# Sequence changes in a minibinder against acyl carrier protein

The target was acyl carrier protein.

Target sequence: MSNIEERVKKIIVEQLGVDEAEVKNESSFVEDLGADSLDTVELVMALEEEFDTEIPDEEAEKITTVQAAIDYVTSNAQ

Starting binder sequence: SDAMKEVIVAEFESNIRKLMDKYGKYLTDEQKAILEESAAELLGELEAAKEEMKGEEDDSEFELIAWLLLLPFGKMIQRFRKQNQ

Computed backbone of the complex, before any changes:
Amino acid sequence: MSNIEERVKKIIVEQLGVDEAEVKNESSFVEDLGADSLDTVELVMALEEEFDTEIPDEEAEKITTVQAAIDYVTSNAQ
Amino acid sequence: SDAMKEVIVAEFESNIRKLMDKYGKYLTDEQKAILEESAAELLGELEAAKEEMKGEEDDSEFELIAWLLLLPFGKMIQRFRKQNQ
């Protein structure tokens, strides 16, 4: 597991209050992990804080799964 | 439905308050005043969208609009928090 993937999954566990074992790369935040609309906003805020970046609104609306979050951060950490 | 749209508006207001309650302690009085003004503007936009969509039974689009208004509010809080570090 990459450092970025590990850090992203830790944020998801913390923000959504789910078990680490429940978090799969294909998991949908809303449909699989039980996130509500506030949870997803706070998740974006937490990702911005952890990776010291700003996620444009149009990109944030695409971050609906664990893998999408990993992909965004991986592409934008450079 | 019109009744569900009222629920969505109430949830939007509740979510704004939850964000202010949770993060307000990290913000200056000036930043909080800016956020309160922004929240009032966003609520006005949501109410206008509710009126435009009055009579529509499927609330999916209205729900998405509410989320798209809440997201930039949360990001503004994050920007202010980073400025204060």

All structures and effects on binding described here were inferred by computation, and none was measured.

Round 1. Ile16Gln + Gly74Ala was applied to the starting binder, the initial reference. Ile16 in helix 1 had no lasting target contact, while Gly74 in helix 3 grazed target Val41 and Met45. Predicted affinity was higher, and the variant became the reference. Gln16 stayed out of the interface, Ala74 rested against Met45, and binder Trp67 gained contacts, although several others were lost. The added methyl may have filled a hydrophobic gap, but neither change was tested alone.

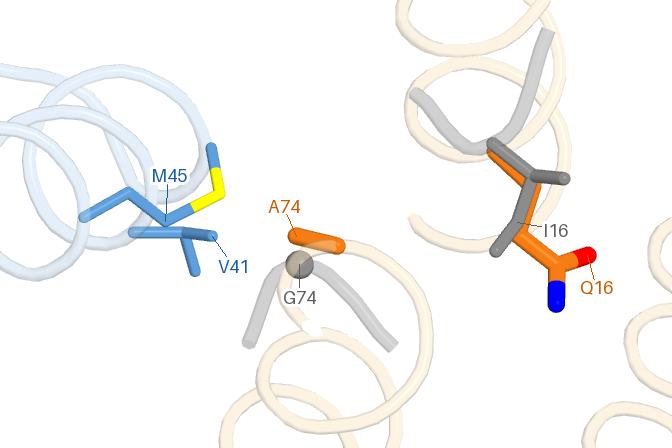
Gly74Ala and Ile16Gln with target Val41 and Met45, showing old side chains in gray, new ones in orange and target residues in blue. Throughout, dashed lines are the polar contacts of just the one model drawn; the text goes by what most predictions agree on, which may be fewer bonds.

Round 2. Lys18Arg replaced a helix 1 residue that lay against target Leu38. Predicted affinity was essentially unchanged, and the reference stood. Arg18 kept that contact and formed a salt bridge with target Asp36, whose benefit was perhaps offset by the cost of removing water from the charges.

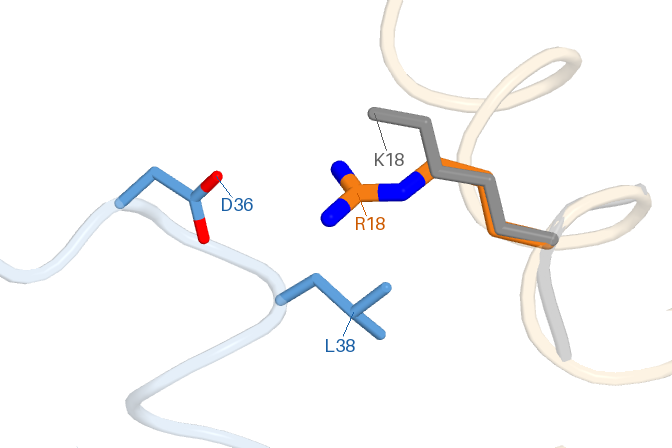
Lys18Arg with target Asp36 and Leu38.

Round 3. Asn15Gln + Gln78Lys altered helices 1 and 3. Asn15 had hydrogen-bonded to target Ser37 and touched Leu38, while Gln78 had leaned on target Met45. The pair gave lower predicted affinity and was dropped. Both packing contacts survived and Lys78 paired with target Glu48, but Gln15 lacked the hydrogen bond, and binder Trp67 left target Thr40 and Val44. These losses may have outweighed the new salt bridge.

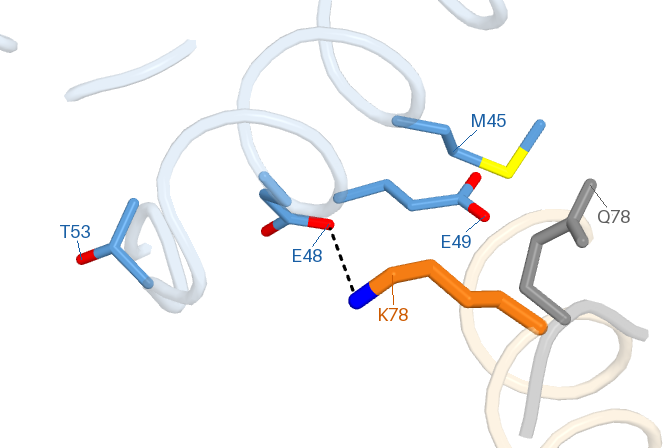
Gln78Lys with target Met45, Glu48, Glu49 and Thr53.

Round 4. Asn15Thr changed only the residue that met target Ser37 and Leu38. Predicted affinity was much lower, so Asn15 stayed. Thr15 touched both residues without the hydrogen bond, and binder Trp67 lost its hold on Ser37. Threonine branches close to the backbone and probably fitted this site less well than asparagine.

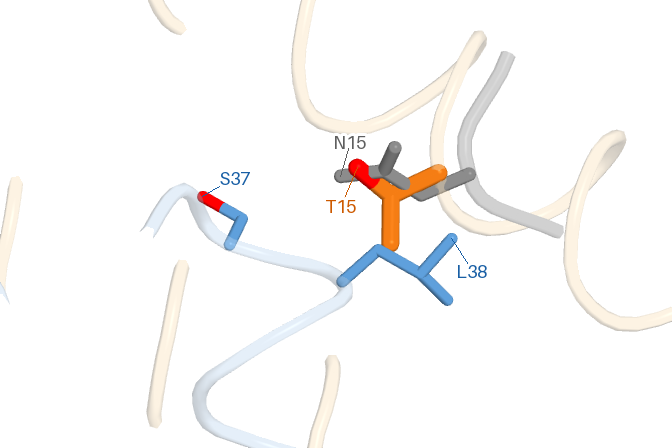
Asn15Thr with target Ser37 and Leu38.

Round 5. Glu11Arg + Lys75Ile replaced two charged residues. Glu11 in helix 1 had brushed target Ser37; Lys75 in helix 3 had formed salt bridges with target Glu48 and Asp57 and a hydrogen bond to the Ile55 backbone. The variant was discarded with much lower predicted affinity. Arg11 found no stable partner, and Ile75 merely touched Asp57. Removing a positive charge from this acidic patch was a plausible cause, though the changes were not separated.

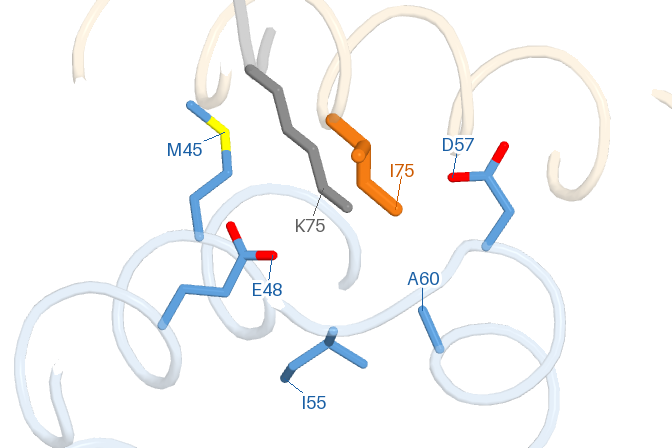
Lys75Ile with target Met45, Glu48, Ile55, Asp57 and Ala60.

Round 6. Leu64His + Gln78Ile changed helix 3 residues resting on target Glu61 and Met45, respectively. Predicted affinity came out far lower, and neither was kept. The new side chains had the same partners, so their own contacts did not explain the result. The effect may have been indirect, since binder Asn15 and Trp67 both lost hydrogen bonds to target Ser37.

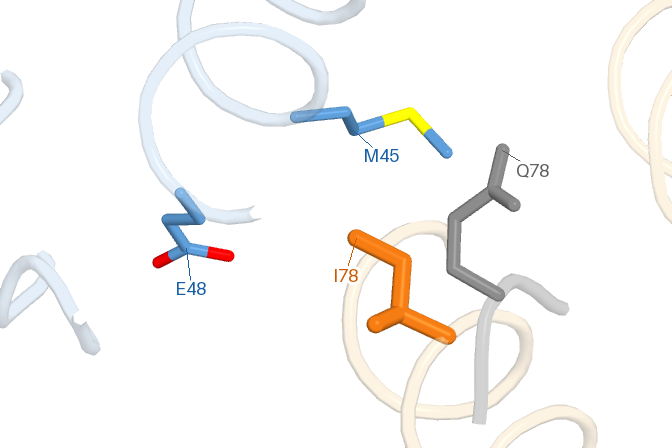
Gln78Ile with target Met45 and Glu48.

Round 7. Asn15Ser + Leu70Val + Lys75Arg + Lys82Val was introduced as a set. On the target, Asn15 had contacted Ser37 and Leu38, Leu70 had touched Val41, and Lys75 had engaged Glu48, Ile55 and Asp57; Lys82 had no regular partner. Much lower predicted affinity left the reference in place. Ser15 lost the hydrogen bond and scarcely reached Leu38, Val70 retained Val41, and Val82 remained free. Arg75 kept the lysine's partners and added target Glu54. The shorter residue at position 15 may have contributed, consistent with round 4.

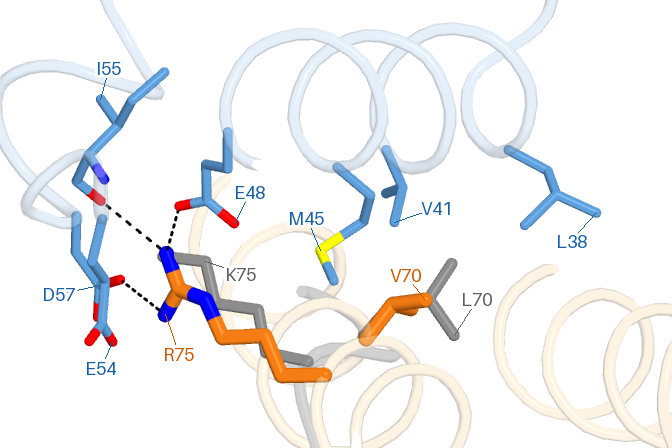
Lys75Arg and Leu70Val with target Leu38, Val41, Met45, Glu48, Glu54, Ile55 and Asp57.

Round 8. Leu71Asn + Lys82Arg modified helix 3, where Leu71 had sat against target Val44 and Asp57 and Lys82 had been unengaged. Predicted affinity was far lower, and the pair was set aside. Asn71 hydrogen-bonded to Asp57 but lost Val44, while Arg82 only skimmed target Glu48, Glu49 and Thr53. A polar contact was probably a poor substitute for hydrophobic packing at position 71.

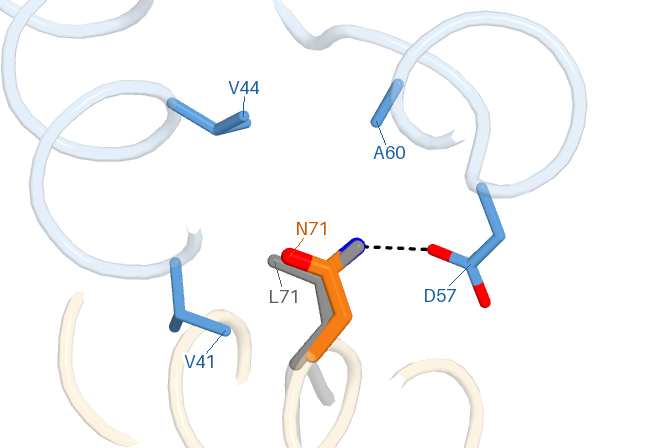
Leu71Asn with target Val41, Val44, Asp57 and Ala60.

Round 9. Leu71Ile exchanged the leucine touching target Val44 and Asp57 for its isomer. The result was much lower predicted affinity, and leucine was retained. Ile71 contacted target Asp57 and Glu61 but not Val44, and both hydrogen bonds to target Ser37 disappeared. Both replacements at position 71 had lost Val44, suggesting that the site required leucine's shape as well as its hydrophobicity.

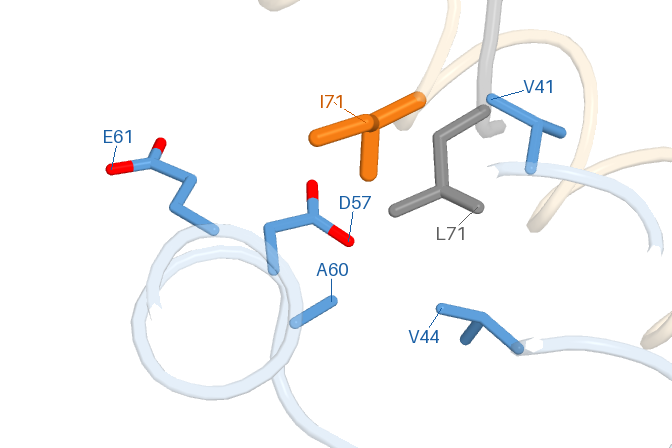
Leu71Ile with target Val41, Val44, Asp57, Ala60 and Glu61.

Round 10. Arg17Gln + Ala40Pro + Lys54Ala + Gln78Phe spanned the binder's helix 1, helix 2, a loop and helix 3. Of the old residues, only Gln78 had consistently touched the target, at Met45. Predicted affinity was higher, and all four changes entered the reference. Phe78 covered target Met45 and Glu49, while binder Arg81 and Lys82 gained salt bridges with target Glu49 and Asp52, respectively. An aromatic ring may have suited the nonpolar methionine, but the other changes could also have contributed.

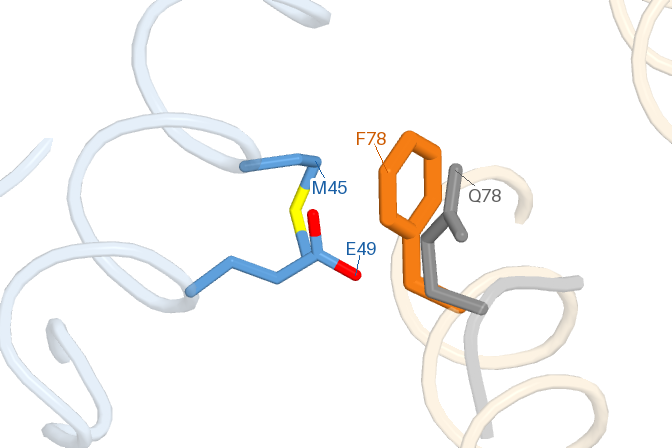
Gln78Phe with target Met45 and Glu49.

Round 11. Glu13Gln neutralized a helix 1 residue with no persistent target contact. Predicted affinity remained about level, and the change was not adopted. Gln13 also stayed clear of the target, which probably explained the lack of effect.

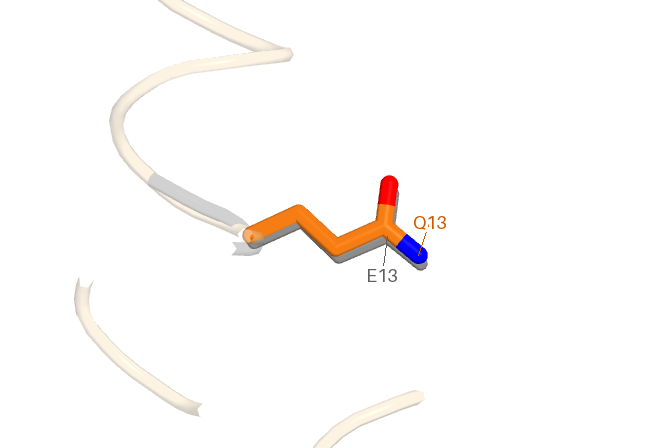
Glu13Gln, with no target residue near enough to be drawn.

Round 12. Leu70Asp + Phe78Tyr + Arg79Val + Arg81Phe changed helix 3. Leu70 had touched target Val41, Phe78 had covered target Met45 and Glu49, and Arg79 and Arg81 had paired with target Glu48 and Glu49, respectively. Predicted affinity was much lower, and the reference stood. The variant could not be placed reliably on the target, leaving its contacts unknown. Putting a charge beside Val41 while removing two salt bridges may have been responsible.

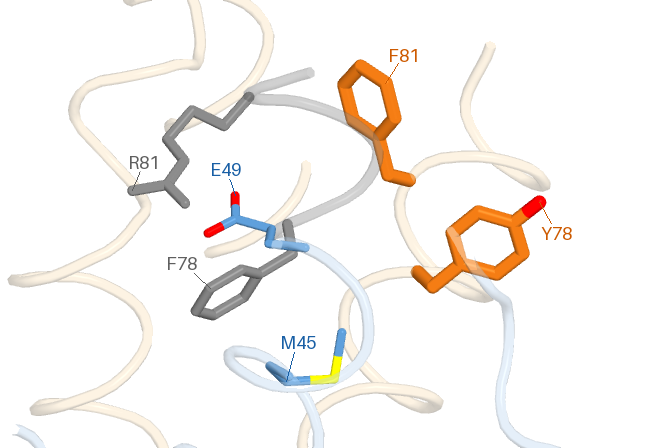
Phe78Tyr and Arg81Phe with target Met45 and Glu49, the variant superimposed on the earlier design's pose.

Round 13. Pro72Ala replaced a helix 3 residue in marginal contact with target Asp57. This variant had higher predicted affinity and became the reference. Ala72 made no lasting contact itself, but binder Trp67, Leu70 and Leu71 gained packing against target Thr40, Leu38 and Val41, respectively. Leu71 left Asp57, and binder Lys75 lost target Glu48. Proline interrupts helical hydrogen bonding, so alanine probably let a more regular helix settle onto the hydrophobic patch.

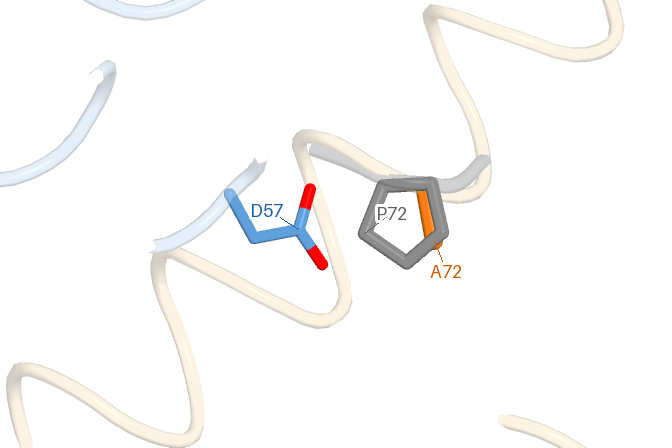
Pro72Ala with target Asp57.

Round 14. Leu68Arg altered a helix 3 residue lying against target Asp57. Predicted affinity was similar, so Leu68 remained. Arg68 formed a salt bridge with target Glu61 and binder Leu71 regained Asp57, but binder Trp67 lost packing against target Thr40. Gains and losses may have cancelled.

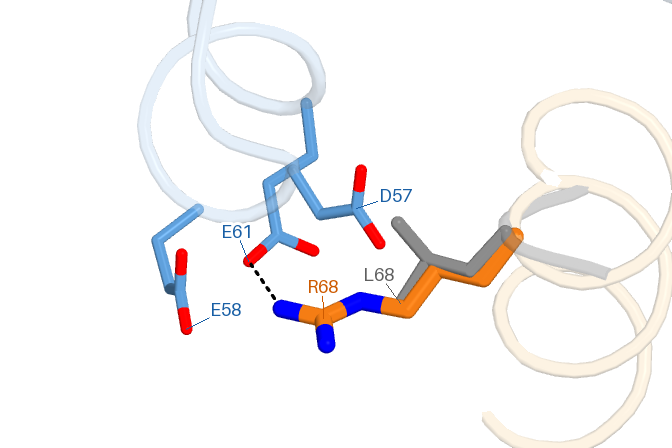
Leu68Arg with target Asp57, Glu58 and Glu61.

Round 15. Leu64Asn replaced the leucine resting on target Glu61. Neither higher nor lower to any clear degree, predicted affinity left the reference unchanged. Asn64 hydrogen-bonded to Glu61, apparently an even trade for the packing.

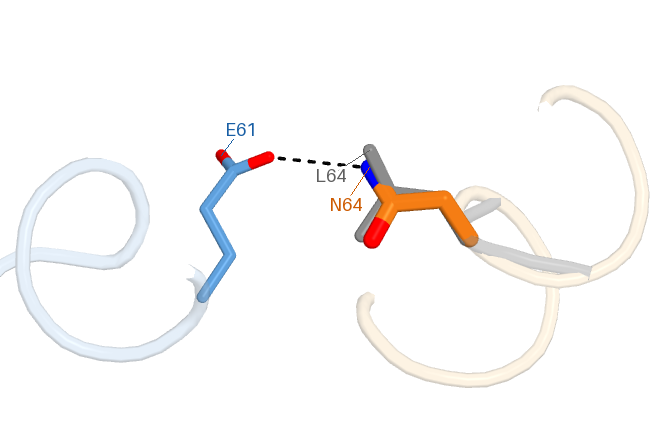
Leu64Asn with target Glu61.

Round 16. Asn15Arg + Phe78Tyr changed residues that now touched only target Leu38 and Met45, respectively. Predicted affinity was far lower, and the pair was rejected. Both contacts persisted; Arg15 added a salt bridge with target Asp36 and a hydrogen bond to Ser37, and Tyr78 reached target Glu49. Binder Trp67 lost packing against target Thr40, and binder Arg79 lost its salt bridge with target Glu54, but the contacts did not clearly explain so large a decline.

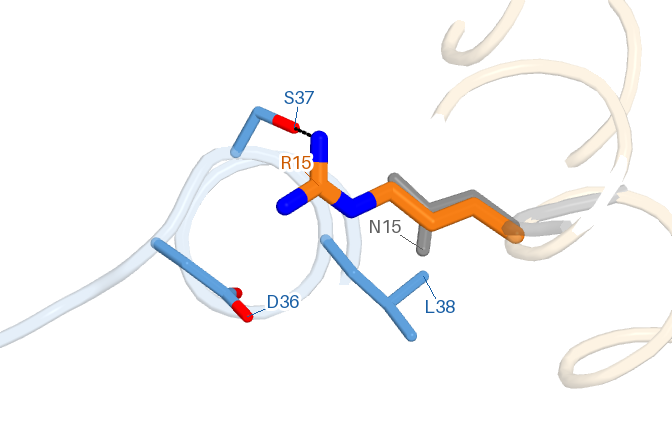
Asn15Arg with target Asp36, Ser37 and Leu38.

The best design came from round 13 and carried Ile16Gln + Arg17Gln + Ala40Pro + Lys54Ala + Pro72Ala + Gly74Ala + Gln78Phe. Its predicted affinity was much higher than the starting binder's, and its interface was modelled with confidence.

Final binder sequence: SDAMKEVIVAEFESNQQKLMDKYGKYLTDEQKAILEESAPELLGELEAAKEEMAGEEDDSEFELIAWLLLLAFAKMIFRFRKQNQ

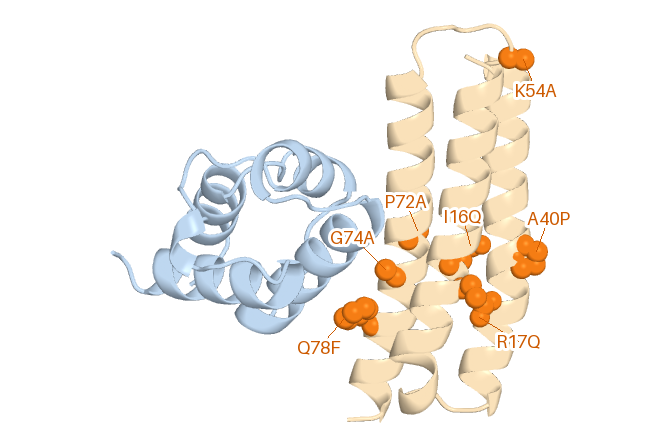
The final complex, with the target in pale blue, the binder in pale orange and side chains that differ from the start as orange spheres.

Overall, the predictions favored a proline-free helix 3 presenting hydrophobic Trp67, Leu70, Leu71, Ala74 and Phe78 to target Leu38, Val41, Val44 and Met45. Beside this patch, positively charged binder Lys75, Arg79, Arg81 and Lys82 met target Asp57, Glu48, Glu54, Glu49 and Asp52. In helix 1, Asn15, Lys18 and Leu19 lay against target Leu38, while Lys22 and Tyr23 made polar contacts with target Glu42. Single changes supported Asn15, Leu71 and Ala72 most directly; Ala74 and Phe78 arrived only in combinations. The predictions disfavored branching near the backbone at binder positions 15 and 71 and, less certainly, polar residues at 70 and 71 or loss of the charge at 75. Extra peripheral salt bridges or hydrogen bonds alone brought no clear predicted gain.